Client: How does a nanobody grip a surface where acidic side chains, exposed backbone and nonpolar patches lie side by side? My target is a putative restriction endonuclease domain-containing protein from Rhodothermales.

Target sequence: MPSASRTAPRTWAELCNDPSLQDLPYKIETNARGQIVMSPTYAWHGKYAYRIARLLEDHLPDGQVSVELAIRTTEGTKVADAIWCSVERWGKIKDAYDAPIAPEICVEVLSPANTEAEMEAKQALYFEAGAKEVWLCDAEGTLSFYDASGARDRSRQVPSFPAQIES

Starting nanobody: EVQLVESGGGLVQPGGSLRLSCVGSGRLYIYDLVGWYRQAPGQEPEFLARIKLGGRTNYADSVKGRFTISRDLAKSTVYLQMDYLKPEDTAVYYCNAEKWNTRREAWGQGTQVTVSS

Predicted structure:
């Protein structure tokens, strides 16, 4: 067993209730050590997340969409920029501070600071948490679709979903 | 918590129209529901309309067909278009935003709408 921590990491619930972290222009996540990780949010980043969520609801109206949904992973709490989930999973997710199971579709909108290696690691965490597909949206609005086996030309869950999102 | 500011209220004659605006600080688009309520003096608050993040809307029967909720993402604003106003629509109108998986809820300060003959 590792030695006792000199500082105990804060729980995600404690961070959600910290007024100093609310309504900031940053996406807040944690890492495996429980440290806060902040990523700047850009206006175009939010536009893509919102547009993707709207399209997901249009194509899959029997589920639930959300933007910036927190997901519990083995490497801290990660925040997906947009999600779609089944009614069954939403029942487990909607009342939790961070979701104990990932939505079936998790979407990340890349910022200029993100590397492919960072996003591949994050994708792996979402799949481990139960996601069926993970999508990446670059700064040009181009979607890349992945399942646990790797990259796909299109979503299996939403085959007609456009690969290019208008800004 | 997001800060919500309502505007667009005022005095209007019966049959007239008003458009209320609810401007949210920061990133209002991350909230799962944004809606409008009203409260007349001595009465309980009344739900009027809401818009889900995905764009679906829901209206109270008392205003269906007369009121329309809409959103402008770029302006961080949710609108309530009110047509065919009646004296019974006189109230303070409030904007509300809810984020489900943190159970956070925010209310604006309200804007007065008066419909007088």
């Amino acid at each position: 067993m590792p030695s006792a921590s000199r500082t105990a990491p804060r729980t995600w619930a404690e961070l959600c209730n910290d007024p100093s972290l609310q309504d900031l222009p940053y996406k807040i996540e944690t890492n495996a050590r429980g440290q806060i990780v902040m990523s700047p949010t850009y206006a175009w980043h939010g536009k893509y997340a919102y547009r993707i969520a709207r399209l997901l609801e249009d194509h899959l109206p029997d589920g639930q969409v959300s933007v910036e949904l927190a997901i519990r992973t083995t490497e801290g709490t990660k925040v997906a920029d947009a999600i779609w989930c089944s009614v069954e999973r939403w029942g487990k997710i909607k009342d939790a501070y961070d979701a104990p199971i990932a939505p079936e579709i998790c979407v990340e909108v890349l910022s200029p600071a993100n590397t492919e290696a960072e996003m591949e690691a994050k994708q792996a965490l979402y799949f481990e948490a139960g996601a069926k597909e993970v999508w990446l949206c670059d700064a040009e609005g181009t979607l890349s679709f992945y399942d646990a086996s790797g990259a796909r030309d299109r979503s299996r869950q939403v085959p007609s979903f456009p690969a290019q999102i208008e800004s | 918590e997001v800060q919500l500011v309502e505007s667009g209220g005022g005095l209007v004659q019966p049959g007239g129209s008003l458009r209320l605006s609810c401007v949210g600080s920061g990133r209002l688009y991350i909230y799962d529901l944004v809606g409008w309520y009203r409260q007349a003096p001595g009465q309980e608050p009344e739900f009027l309309a809401r818009i889900k993040l995905g764009g679906r809307t829901n209206y109270a029967d008392s205003v269906k067909g007369r009121f329309t909720i809409s959103r402008d993402l770029a302006k961080s604003t949710v609108y309530l278009q009110m047509d065919y106003l009646k004296p019974e629509d006189t109230a303070v109108y409030y904007c509300n935003a809810e984020k489900w998986n943190t159970r956070r809820e925010a209310w604006g300060q309200g804007t007065q709408v008066t419909v007088s003959s």

Consultant: It has to cover the nonpolar patches while replacing the water that polar groups give up. All structures and binding effects here are predictions from modelled interfaces, not measurements. Numbering runs sequentially along each chain, without an antibody scheme. Substitutions are always in the binder, and each candidate is compared with the reference, the best design so far.

Client: Binder N101, in CDR3, rests on target L69 and hydrogen-bonds to the backbone of A96 and Y97. What does N101Y do?

Consultant: Predicted affinity is far lower, and no reliable binding arrangement emerges. A rigid ring probably fits poorly where a small amide meets the target backbone.

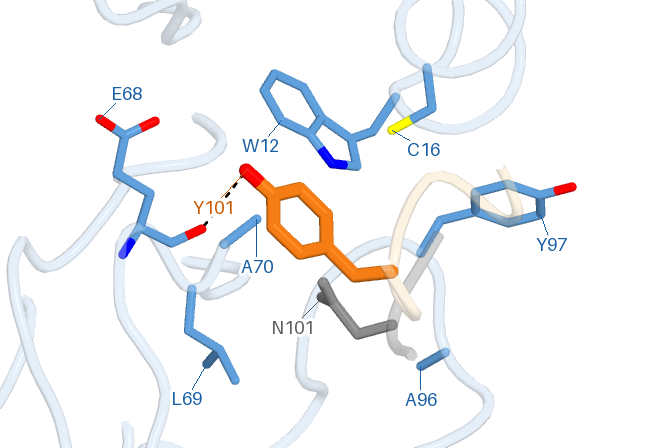
Binder N101Y near target L69, A96 and Y97, with the old side chain gray, the new one orange and target residues blue. Here and below, any dashes link polar atoms that lie close in one sampled model; the text follows the consensus of the predictions, so the two can differ.

Client: What about Y29R, R56V and N101S together? In CDR1, Y29 lies against target G46, Y50 and V67; in CDR2, R56 forms a salt bridge with target E57; N101 holds the backbone as before.

Consultant: The predicted loss is large, and the binder's placement is uncertain. A ring, a charge and an amide disappear together, so none can be singled out.

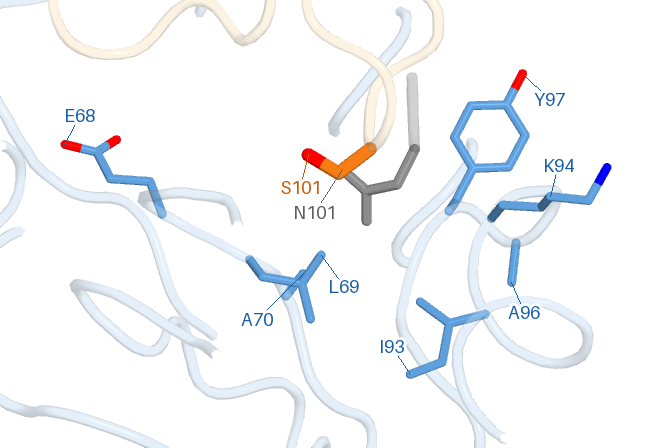
Binder N101S near target L69, A96 and Y97.

Client: G55 in CDR2 only grazes target R54. How does G55Y fare?

Consultant: It ranks about the same. The tyrosine meets target R54 and hydrogen-bonds to E57, which also gains a salt bridge from binder K52. But binder L53 leaves target S66 and V67, so gains and losses may cancel.

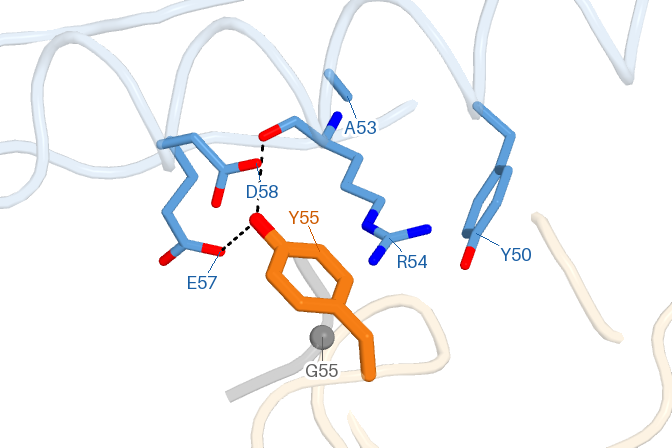
Binder G55Y near target R54 and E57.

Client: And Y29K alone, replacing the ring against target G46, Y50 and V67?

Consultant: That is predicted to destabilize the complex. Lysine still touches target Y50 and hydrogen-bonds to it through its own backbone, but loses G46 and V67. A slender, charged chain probably covers this patch less well than a ring.

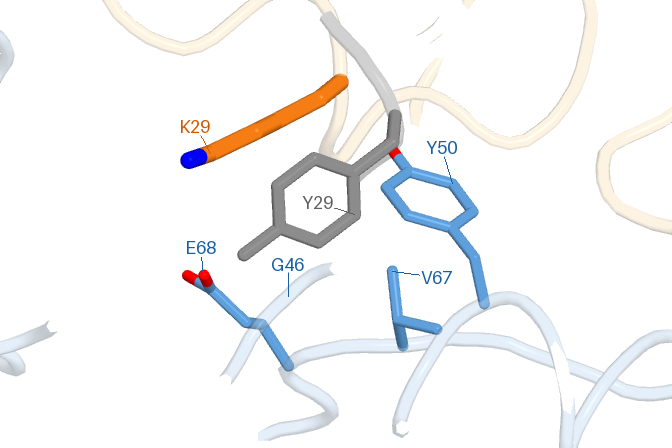
Binder Y29K near target G46, Y50 and V67.

Client: Consider Y29W, G54I and R104P. Y29 covers that same patch, G54 in CDR2 skims target R54, E57 and V65, and R104 in CDR3 leans on target Q22.

Consultant: The candidate ranks worse, with no dependable model of its contacts. Added bulk or proline's backbone constraint could be responsible.

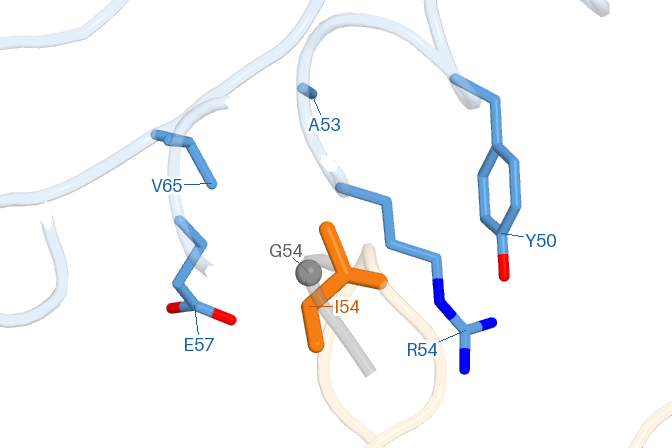
Binder G54I near target R54, E57 and V65.

Client: What of G54E, R56F and R103F? G54 has those faint contacts, R56 pairs with target E57, and R103 in CDR3 just brushes target D95.

Consultant: The predicted effect is negative. F103 settles against target D95, A96 and Y97, but F56 hardly reaches E57, and binder E54 puts a negative charge beside it. Trading attraction for repulsion is a plausible cause, though it is not isolated.

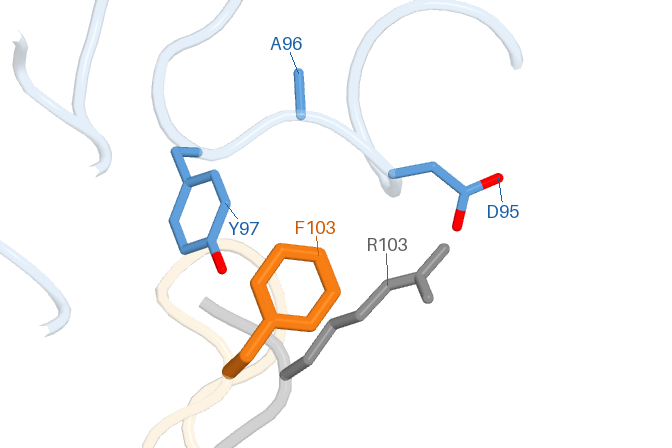
Binder R103F near target D95, A96 and Y97.

Client: How about R27S, R56K and R103S? R27, in CDR1, touches target T41 and forms a salt bridge with E68, R56 pairs with target E57, and R103 brushes target D95.

Consultant: Predicted affinity is much lower, and the binding geometry is unresolved. Serine cannot keep the salt bridge to E68, which may matter, but the other substitutions could contribute.

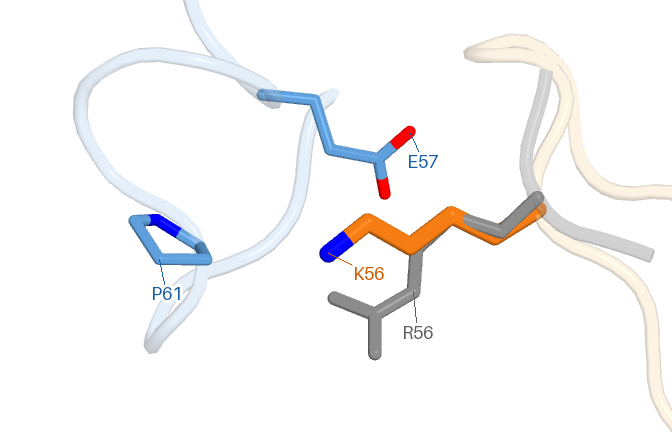
Binder R56K near target E57 and P61.

Client: What if R56T alone replaces the arginine paired with target E57?

Consultant: Predicted affinity is essentially unchanged. Threonine hydrogen-bonds to E57, and binder K99 gains a bond to the target's E68 backbone. That salt bridge seems replaceable.

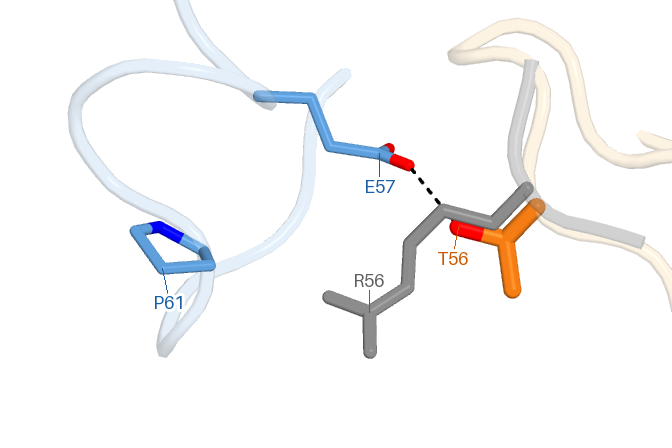
Binder R56T near target E57 and P61.

Client: Take L53N, N101K and R104Y. L53, in CDR2, sits against target S66 and V67, N101 bonds to the target backbone at A96 and Y97, and R104 touches target Q22.

Consultant: They are predicted to destabilize the complex severely, and no trustworthy arrangement appears. A polar group at 53 or a charge at 101 might be costly to bury, but their effects cannot be separated.

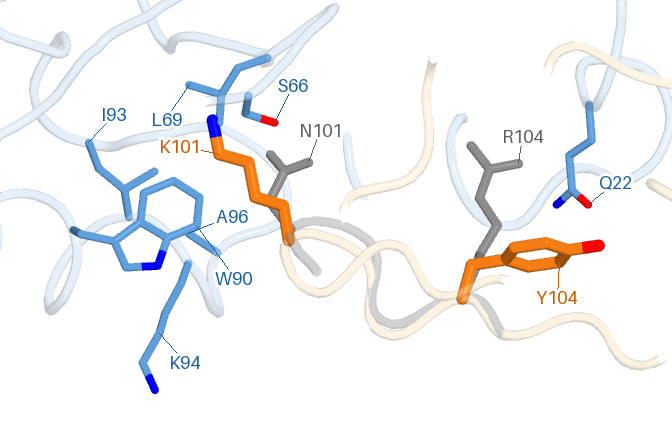
Binder N101K and R104Y, laid onto the earlier design's pose, near target Q22, L69 and A96.

Client: And N101Q, lengthening the amide that contacts target L69, A96 and Y97?

Consultant: This is a predicted gain, and it becomes the reference. Glutamine lies against target L69, A70 and Y97, bonding to the backbone of A70 and Y97. The extra methylene probably brings A70 within reach. Binder R27, L53 and K99 also gain hydrogen bonds.

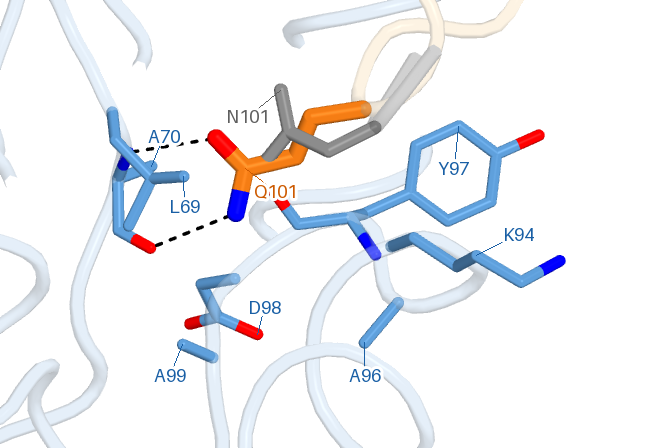
Binder N101Q near target L69, A70 and Y97.

Client: From there, what do I30K, D32N and Q101N do? In CDR1, I30 rests on target E68 and D32 hydrogen-bonds to target S66; Q101 holds target A70 and Y97.

Consultant: The candidate ranks far worse, without a convincing placement. Restoring asparagine presumably gives back the recent gain, but the starting design tolerates it, so the CDR1 substitutions probably contribute.

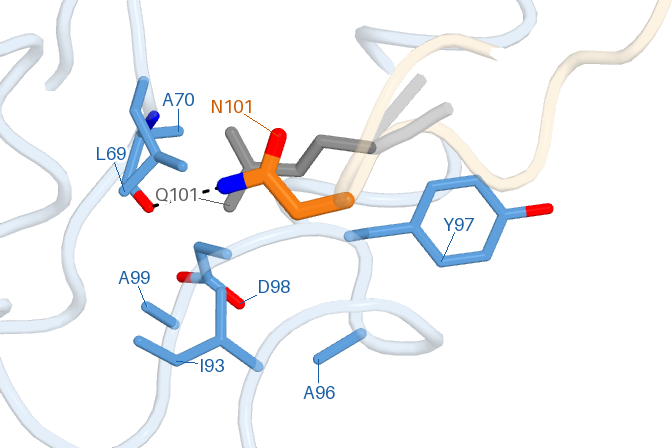
Binder Q101N near target L69, A70 and Y97.

Client: L53 now touches target Y50, S66 and V67, with its backbone hydrogen-bonded to Y50. How does L53V compare?

Consultant: Predicted affinity is higher, so V53 joins Q101 in the reference. Valine keeps the Y50 and V67 contacts and exchanges S66 for V65. Binder R71 gains a hydrogen bond to target Y50, although Q101 loses its bond to Y97. The shorter branched chain may nest better on this nonpolar patch.

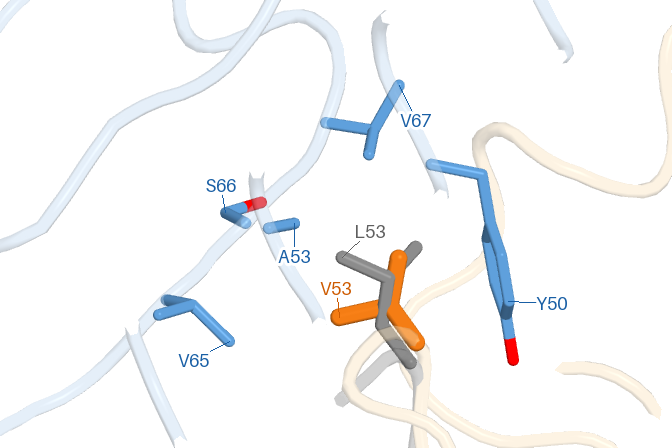
Binder L53V near target Y50, V65 and V67.

Client: What about D32Q, at the aspartate bonded to target S66?

Consultant: The predicted effect is negative. Glutamine keeps that bond, yet binder K99 loses its bonds to target S66 and the V67 backbone, and binder E1 releases target Q22. The short, charged aspartate may help position K99.

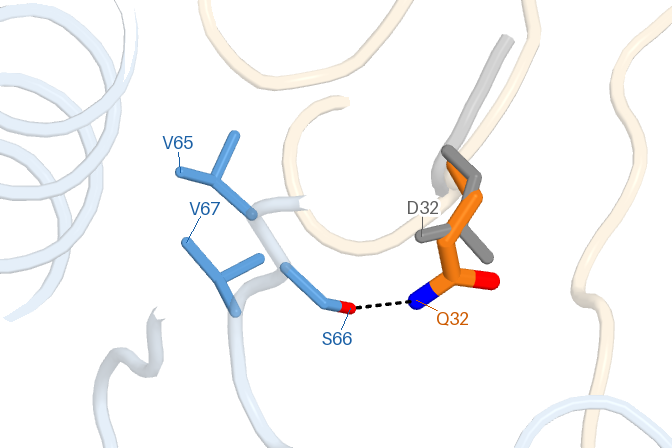
Binder D32Q near target V65, S66 and V67.

Client: Consider G26N, R27K and R103K. G26, in CDR1, grazes target D23. R27 touches target T41, bonds to the L24 and Y26 backbone and pairs with E68. R103 brushes target D95.

Consultant: They are predicted to stabilize the complex, and all enter the reference. Binder N26 lies along target D23, L24 and P25. Binder K27 gives up T41 and L24 but meets P25, keeping the Y26 bond and E68 salt bridge. Binder K103 bonds to the target's D95 backbone. Closer contact with these loops may explain the gain, which belongs to the combination.

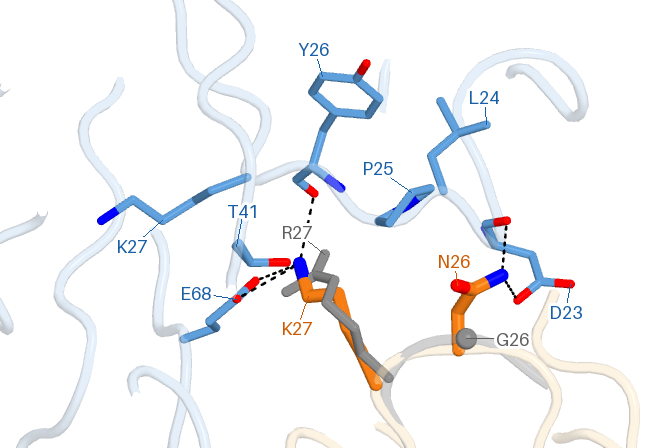
Binder R27K and G26N near target D23, P25, Y26 and E68.

Client: And I30G, V53W and K103F? I30 rests on target V67 and E68, V53 on target Y50, V65 and V67, and K103 bonds to target D95.

Consultant: A large predicted loss follows, with the interface left uncertain. Glycine removes a packing side chain, tryptophan may crowd the valine's space, and phenylalanine cannot make lysine's side-chain hydrogen bond. Any of these could matter.

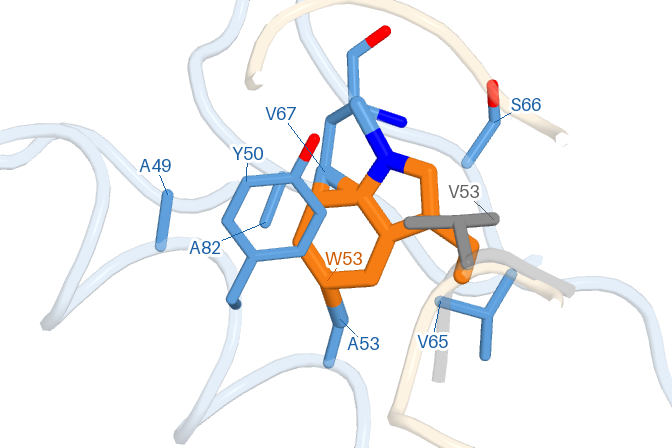
Binder V53W near target Y50, V65 and V67.

Client: Which design comes out best overall?

Consultant: The one carrying G26N, R27K, L53V, N101Q and R103K. It ranks far better than the start, and its interface is predicted with confidence.

Final nanobody: EVQLVESGGGLVQPGGSLRLSCVGSNKLYIYDLVGWYRQAPGQEPEFLARIKVGGRTNYADSVKGRFTISRDLAKSTVYLQMDYLKPEDTAVYYCNAEKWQTKREAWGQGTQVTVSS

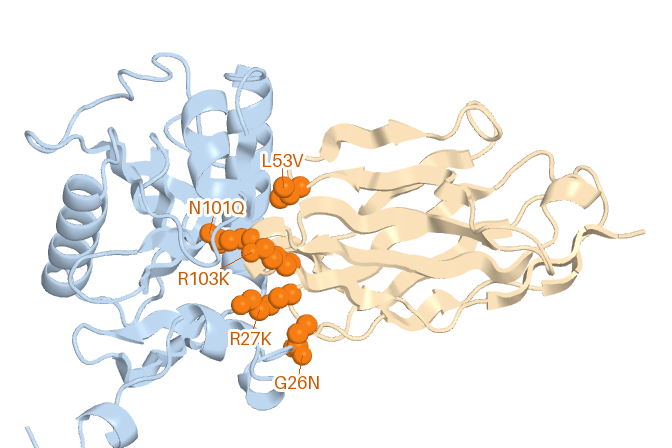
The whole final complex, with the target pale blue, the binder pale orange and side chains that differ from the start as orange spheres.

Client: So what does this target want from a binder?

Consultant: The predictions favor close nonpolar packing around target Y50, V65 and V67, with polar groups reaching exposed backbone nearby. On the binder, that means a compact hydrophobe at 53, tyrosine at 29, glutamine at 101 to reach target A70, and aspartate at 32 beside target S66. The best design also keeps a positive charge at 27 for target E68, K99 against the V67 and E68 backbone, I30 on those same residues, W100 on target W90, and framework R71 and L73 on target Y50, though none of these is tested alone. Binder N26, K27 and K103 are favored as a set, while 55 and 56 show some latitude.

The predictions argue against tyrosine at 101, lysine at 29 and glutamine at 32. More tentatively, since the evidence comes from combinations, they discourage bulk at 53, stripping the side chain from 30 and placing an acid beside target E57.